The target is a pyridoxamine 5'-phosphate oxidase family protein from Gemmatimonadota.

Target sequence: MHDESHRDGIEKVAELVKDIRTAMLVTQDEQGNLHSRPMGTSEAPFDGSIWFFTPADSSKVTEIAQHPRVNVAYASPSSESYLSLSGTAEVIDDRAKIRELWSPILKAWFDSAEDPNIRLIRVDVDEAEYWDTPGGKVASLIGLVKGMVIGKGADQNNDHGTVRI

Starting minibinder: SKEAEFEYFKQRLVRTMKEMVAESDLTQESKDAIVKFLDDIAKNNFTEEEAEAKAIAIIEGVPDYDEMLKVAATLDDIIHNLMLIKMQVNS

Folding the sequences together gives this model.
Amino acid sequence: MHDESHRDGIEKVAELVKDIRTAMLVTQDEQGNLHSRPMGTSEAPFDGSIWFFTPADSSKVTEIAQHPRVNVAYASPSSESYLSLSGTAEVIDDRAKIRELWSPILKAWFDSAEDPNIRLIRVDVDEAEYWDTPGGKVASLIGLVKGMVIGKGADQNNDHGTVRI
Amino acid sequence: SKEAEFEYFKQRLVRTMKEMVAESDLTQESKDAIVKFLDDIAKNNFTEEEAEAKAIAIIEGVPDYDEMLKVAATLDDIIHNLMLIKMQVNS
């Protein structure tokens, strides 16, 4: 596939997935009702799939097994950025993949990477829609710190700051 | 109850973050300030705004820019995951 707008779109999605930390996973129950809940996001680079950790006995596991079409919505009102990912979810019990994706922060939810109650949800994304406002407000303490230094060392030009990445 | 569930996961978050801070390359002064912040979280139910204000005060006390970034990243993670737990319990 040789579509530069498609490649640009994938890069935008990858940027937004990395930058927006709040994700809502939308699933469907047996009665056709939609349910959504906040999910912890991974720092893994976006490669066409989104990964979540979940307890094996959660309702979303049962719902995905019966209705695998899902949506993952990201919203950052402060940066005026939003992302809607449509795709197909699968519940995965793969210990090697669980260890690969494991992060120490997950000990707040699970005892260890070996916890038998861990399941992964992989969402294979097939359609993305995004709304990204250039120059949106930075909504992190890291961004605040960077703003302090840029403000002190910048050229005083409101249209342009110089930031080295 | 929702209150008991929140306290359970909050206590787990506080413990987890203390362990991550202990193993980090932060200065001891920064580690001590963050552990005190975590102790305050364990004892109180701060709003996001209150927690952010306390975090900003810690950051402003750090003299080195590279250290300030590490402290800010750690405090971002604490506040983010605290709010995530709160949302998940109340959903």

However plausible they seem, the structures and binding effects that follow are computed predictions, not measurements.

## Variant 1: R12→A

We begin with R12→A in the binder's first helix, and the predicted effect is negative. The arginine hydrogen-bonds to the target backbone at K107, A108 and F110, rests against A108, and forms a salt bridge with D111. Alanine keeps only the A108 contact, so the lost polar network is the likely cost. Binder D77 also ends up near the like charge of target E43, while binder H80 picks up target T22. The starting design remains the current lead.

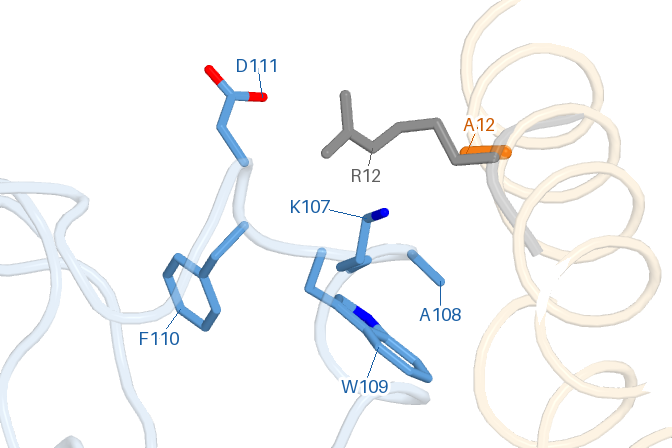
R12→A beside target residues K107 to D111, with the old side chain in gray, the new one in orange and the target's residues in blue. Here and below, any dashes link polar atoms that lie close in one sampled model; some don't hold up in repeat predictions, and the text doesn't count them.

## Variant 2: S91→R

At the binder's C-terminus, S91→R brings a large predicted loss. Serine only grazes target R37 and P38, and arginine finds no lasting partner. Further away, binder F9 loses its contact with target W109. A positive charge near target R37 may be unwelcome, though the contacts hardly explain so large an effect.

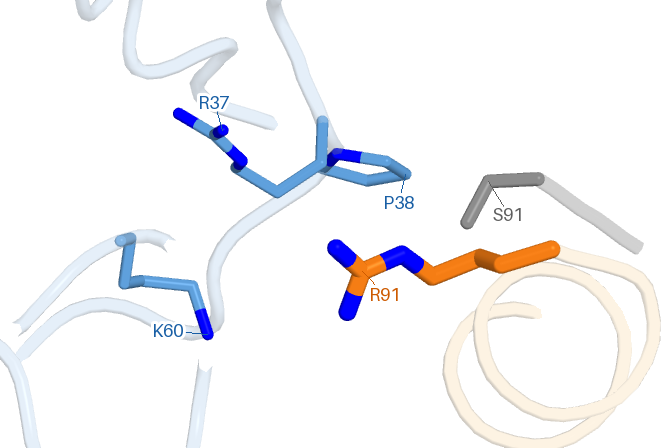
S91→R with target R37, P38 and K60.

## Variant 3: R12→Y

The replacement R12→Y is expected to hurt badly. Where arginine ties the target's K107 to D111 stretch to the binder, tyrosine yields no reliable model of the complex. We can only infer that a rigid, neutral ring is a poor substitute for a flexible, charged hydrogen-bond donor.

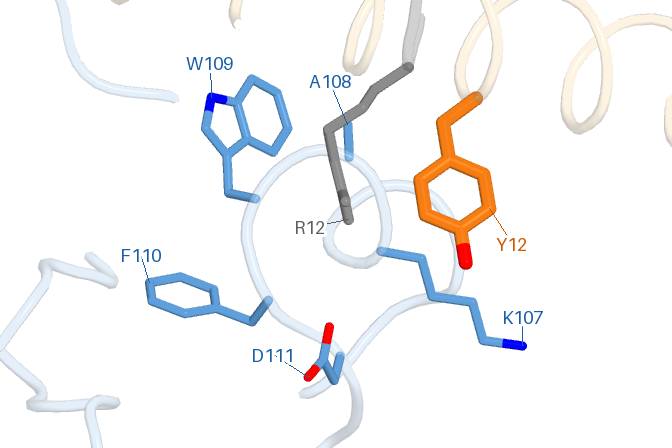
R12→Y with target residues K107 to D111.

## Variant 4: L13→P

Next door, L13→P is predicted to be strongly deleterious. Leucine lies against target A108, and with proline the binder's placement becomes uncertain. Proline lacks the backbone NH that a helix relies on, so it may distort the first helix right beside R12.

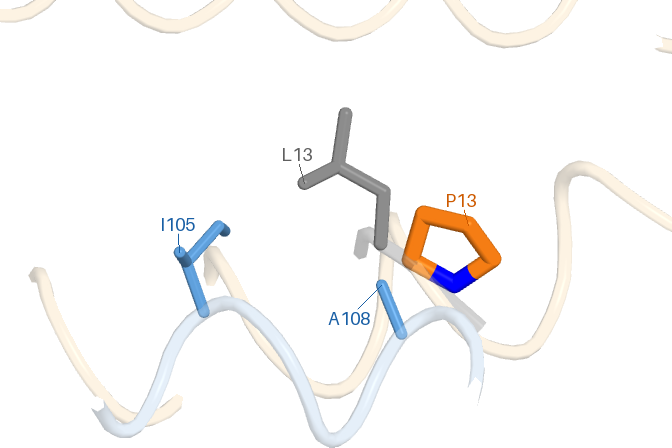
L13→P with target I105 and A108.

## Variant 5: I56→P

In the binder's third helix, I56→P is predicted to be neutral. Isoleucine touches target L144, and proline touches both L141 and L144. Its nonpolar ring apparently serves about as well against these leucines, and any strain on the helix goes unseen in the outcome. With no gain, we keep isoleucine.

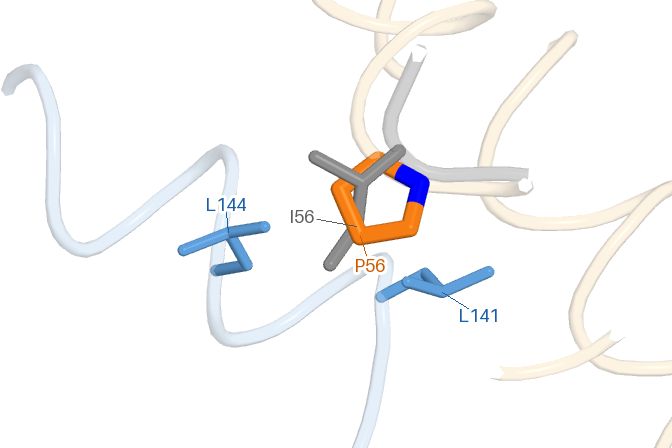
I56→P with target L141 and L144.

## Variant 6: H80→Y

For H80→Y, in the binder's fourth helix, the prediction is essentially unchanged. Both rings lie against target R21, and tyrosine adds a hydrogen bond to that residue's backbone. The new bond may merely replace one with water, which would earn little. Histidine stays.

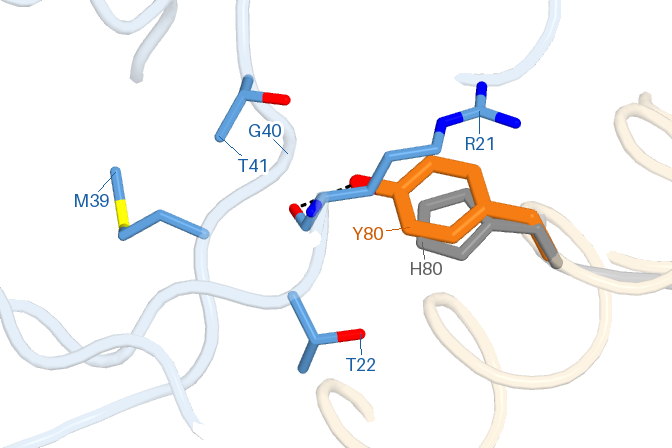
H80→Y with target R21, T22, M39, G40 and T41.

## Variant 7: L75→V

Shortening a fourth-helix side chain with L75→V has a positive predicted effect. Leucine and valine alike only brush target L141. Elsewhere contacts disappear: binder M17 with target I105, binder A72 with target I142, and binder D76 with target S140. None of this explains the gain, although a small shift in the binder's own packing could contribute. This variant becomes the current lead.

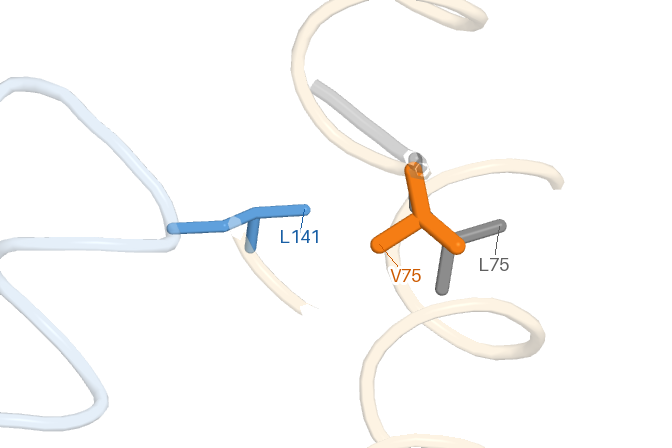
L75→V with target L141.

## Variant 8: N81→Y

Further along that helix, N81→Y is expected to help. Asparagine sits against target I105 and W109. Tyrosine keeps both contacts and also hydrogen-bonds to target R21. An aromatic ring plausibly suits these hydrophobic neighbors better than a small amide, while the hydroxyl can reach a polar partner. The current lead now carries V75 and Y81.

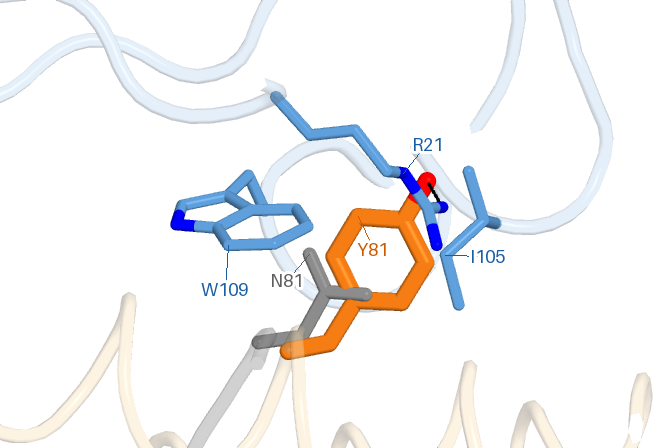
N81→Y with target R21, I105 and W109.

## Variant 9: Q88→V

Near the end of the fourth helix, Q88→V gives a steep predicted loss. Glutamine hydrogen-bonds to the backbone of target P38 and to target W109, whereas valine merely leans on P38. Binder Y81 also loses its bond to target R21, and binder M87 its contact with P38. The amide seems to fasten this end of the helix in a way that a short nonpolar group cannot.

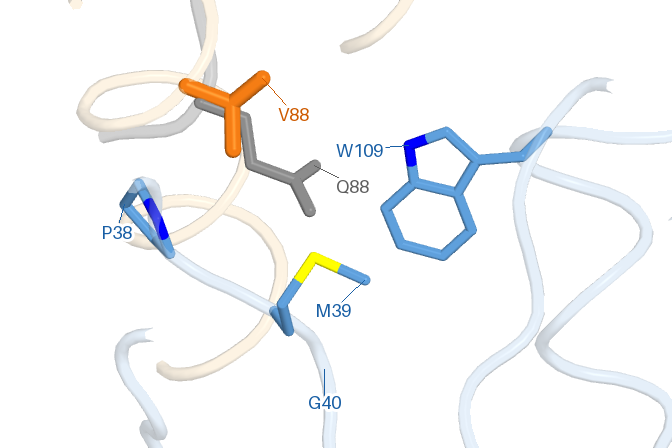
Q88→V with target P38, M39, G40 and W109.

## Variant 10: D40→L

We see no real predicted change with D40→L, in the binder's second helix. Neither residue keeps in contact with the target, which is probably why trading a charge for a hydrophobic group matters so little. The current lead keeps D40.

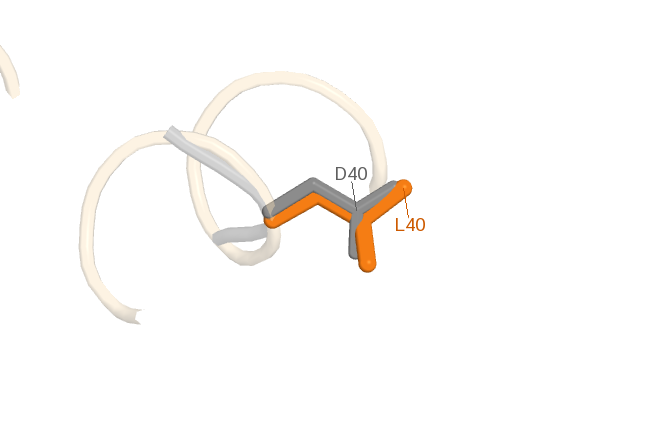
D40→L, with no target residue close enough to be drawn.

## Variant 11: R12→I

The predicted effect of R12→I is strongly negative. In the current lead, arginine bonds to the target backbone at K107 and A108 and pairs with D111. With isoleucine, no dependable binding arrangement emerges. Its branched hydrocarbon offers neither hydrogen bonds nor charge, which presumably leaves this polar site unsatisfied.

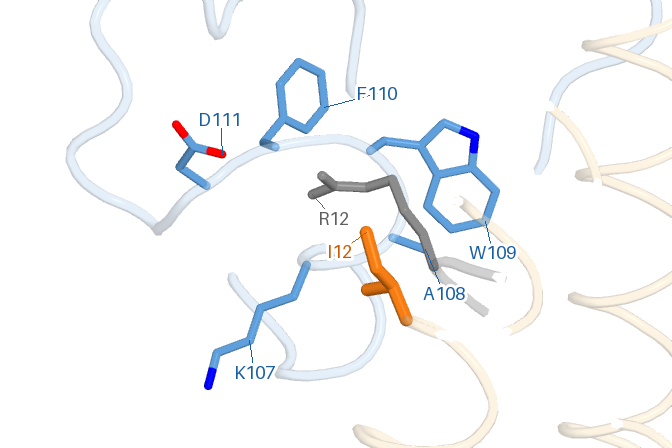
R12→I with target residues K107 to D111.

## Variant 12: Y81→V

Y81→V is predicted to be deleterious. Valine still touches target I105 and W109, but the hydrogen bond to target R21 is gone. Since tyrosine outperforms both asparagine and valine, hydrophobic character alone seems insufficient. The ring's size, the hydroxyl's reach or both may be what counts, and we keep Y81.

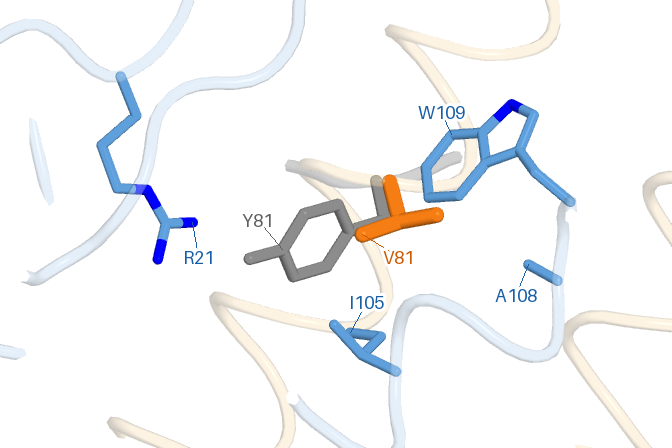
Y81→V with target R21, I105, A108 and W109.

## Variant 13: R12→E

Reversing the charge with R12→E produces a large predicted loss. Glutamate touches target A108 but makes neither the backbone hydrogen bonds nor the salt bridge, and it probably repels target D111. Binder R15 also comes close to the like charge of target K107. Every replacement tried here removes arginine's charged donor group, and alanine may suffer least because it adds no awkward bulk or opposing charge.

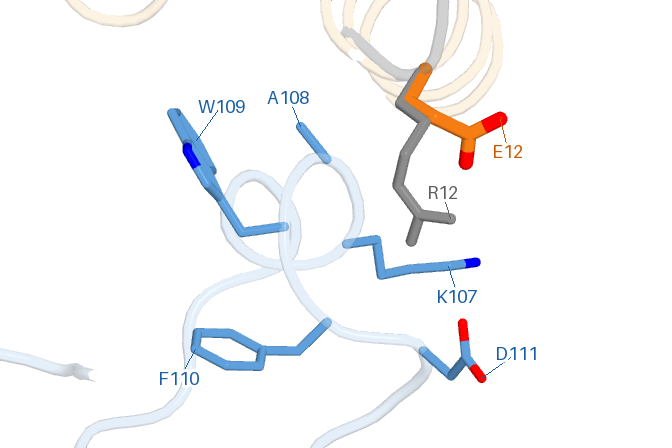
R12→E with target residues K107 to D111.

## Variant 14: M68→A

Trimming the fourth helix with M68→A comes out neutral in the prediction. Alanine still reaches target V145, as methionine does, although binder M87 loses touch with target P38. The long side chain appears to add little, and the current lead is unchanged.

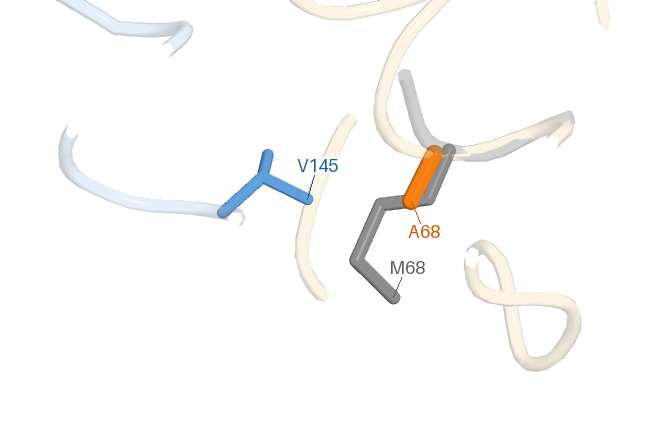
M68→A with target V145.

## Variant 15: L69→E

One residue along, L69→E is predicted to be beneficial. Leucine rests on target V145 and K146, while glutamate lies against I142. The surrounding contacts rearrange: target V145 leaves binder Y65 and M68 for binder I56, I59 and E60, and binder I56 lets go of target L141. Glutamate forms no salt bridge, so the gain may come from this target helix settling differently against the binder's third helix. E69 joins V75 and Y81 in the current lead.

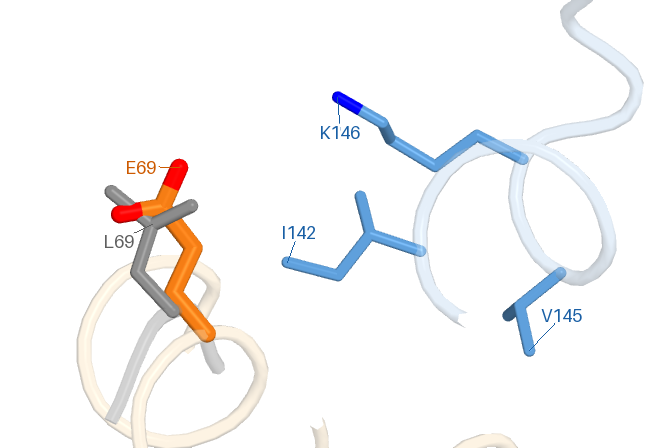
L69→E with target I142, V145 and K146.

## Variant 16: E19→G

Back in the first helix, E19→G neither helps nor hurts the predicted binding. Glutamate forms a salt bridge with target K107, and glycine makes no steady contact. That bridge is evidently dispensable, perhaps because water competes for both charges. Without a benefit, E19 stays.

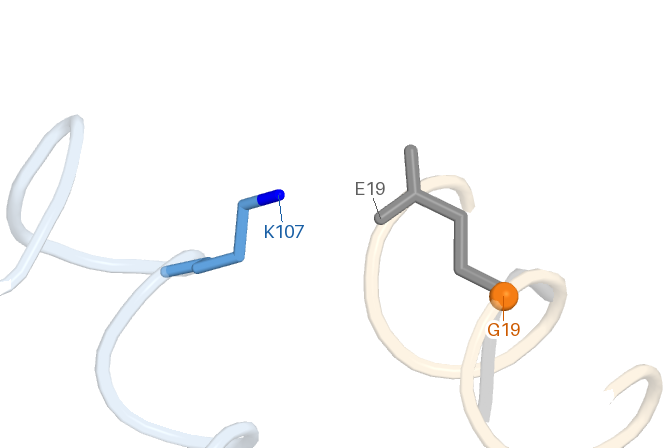
E19→G with target K107.

## Variant 17: D76→E

Lengthening a fourth-helix acid with D76→E is predicted to make little difference. Aspartate pairs with target R21, whereas glutamate lies against target L141 and hydrogen-bonds to its backbone. Binder E52 and I56 also gain contact with L141. The new interactions may roughly offset the lost salt bridge, and we retain D76.

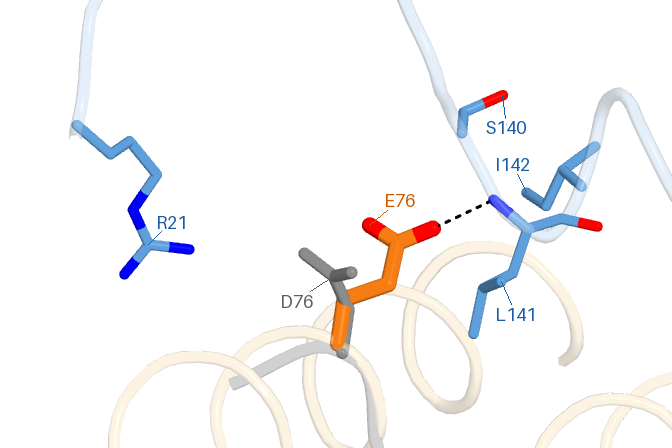
D76→E with target R21, S140, L141 and I142.

## The best design

The best design combines L69→E, L75→V and N81→Y. Together they give a large predicted gain over the start, with a confidently modelled interface.

Final sequence: SKEAEFEYFKQRLVRTMKEMVAESDLTQESKDAIVKFLDDIAKNNFTEEEAEAKAIAIIEGVPDYDEMEKVAATVDDIIHYLMLIKMQVNS

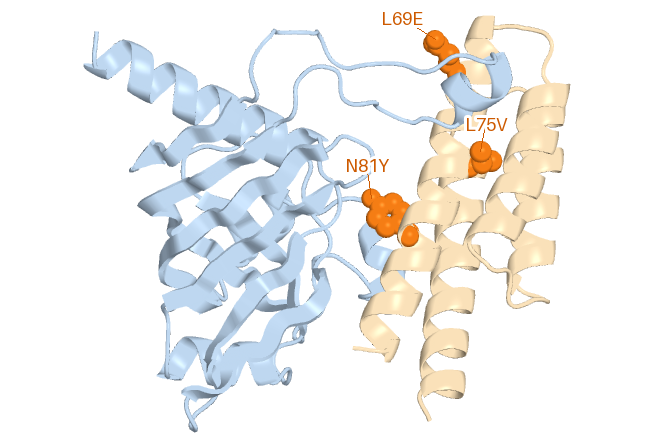
The whole final complex, with the target in pale blue, the binder in pale orange and the side chains that differ from the start as orange spheres.

## What this target wants

The predictions favor specific polar groups at binder positions 12 and 88. Position 12 wants arginine, which engages target D111 and the nearby backbone. Position 88 wants glutamine's amide, which links the target's P38 backbone and W109.

They also favor nonpolar cover for the target's P104 to W109 helix, supplied by binder F9, L13, T16, M20, Y81, L84 and I85. Tyrosine does best of the residues tried at 81, though its bond to target R21 is absent from the final model and so is uncertain. That arginine is met by binder D76, D77 and H80.

At the target's L141 to K146 helix, binder I56, I59, E60, M68, E69 and A72 provide the packing, and this region appears more adaptable. Glutamate is preferred to leucine at 69, and valine to leucine at 75, for reasons that remain unsettled. The replacements tried at binder positions 19, 40, 56, 68, 76 and 80 change little.

The predictions argue against giving up the binder's R12, putting valine at 81 or 88, placing proline at 13, or ending the chain with arginine near target R37.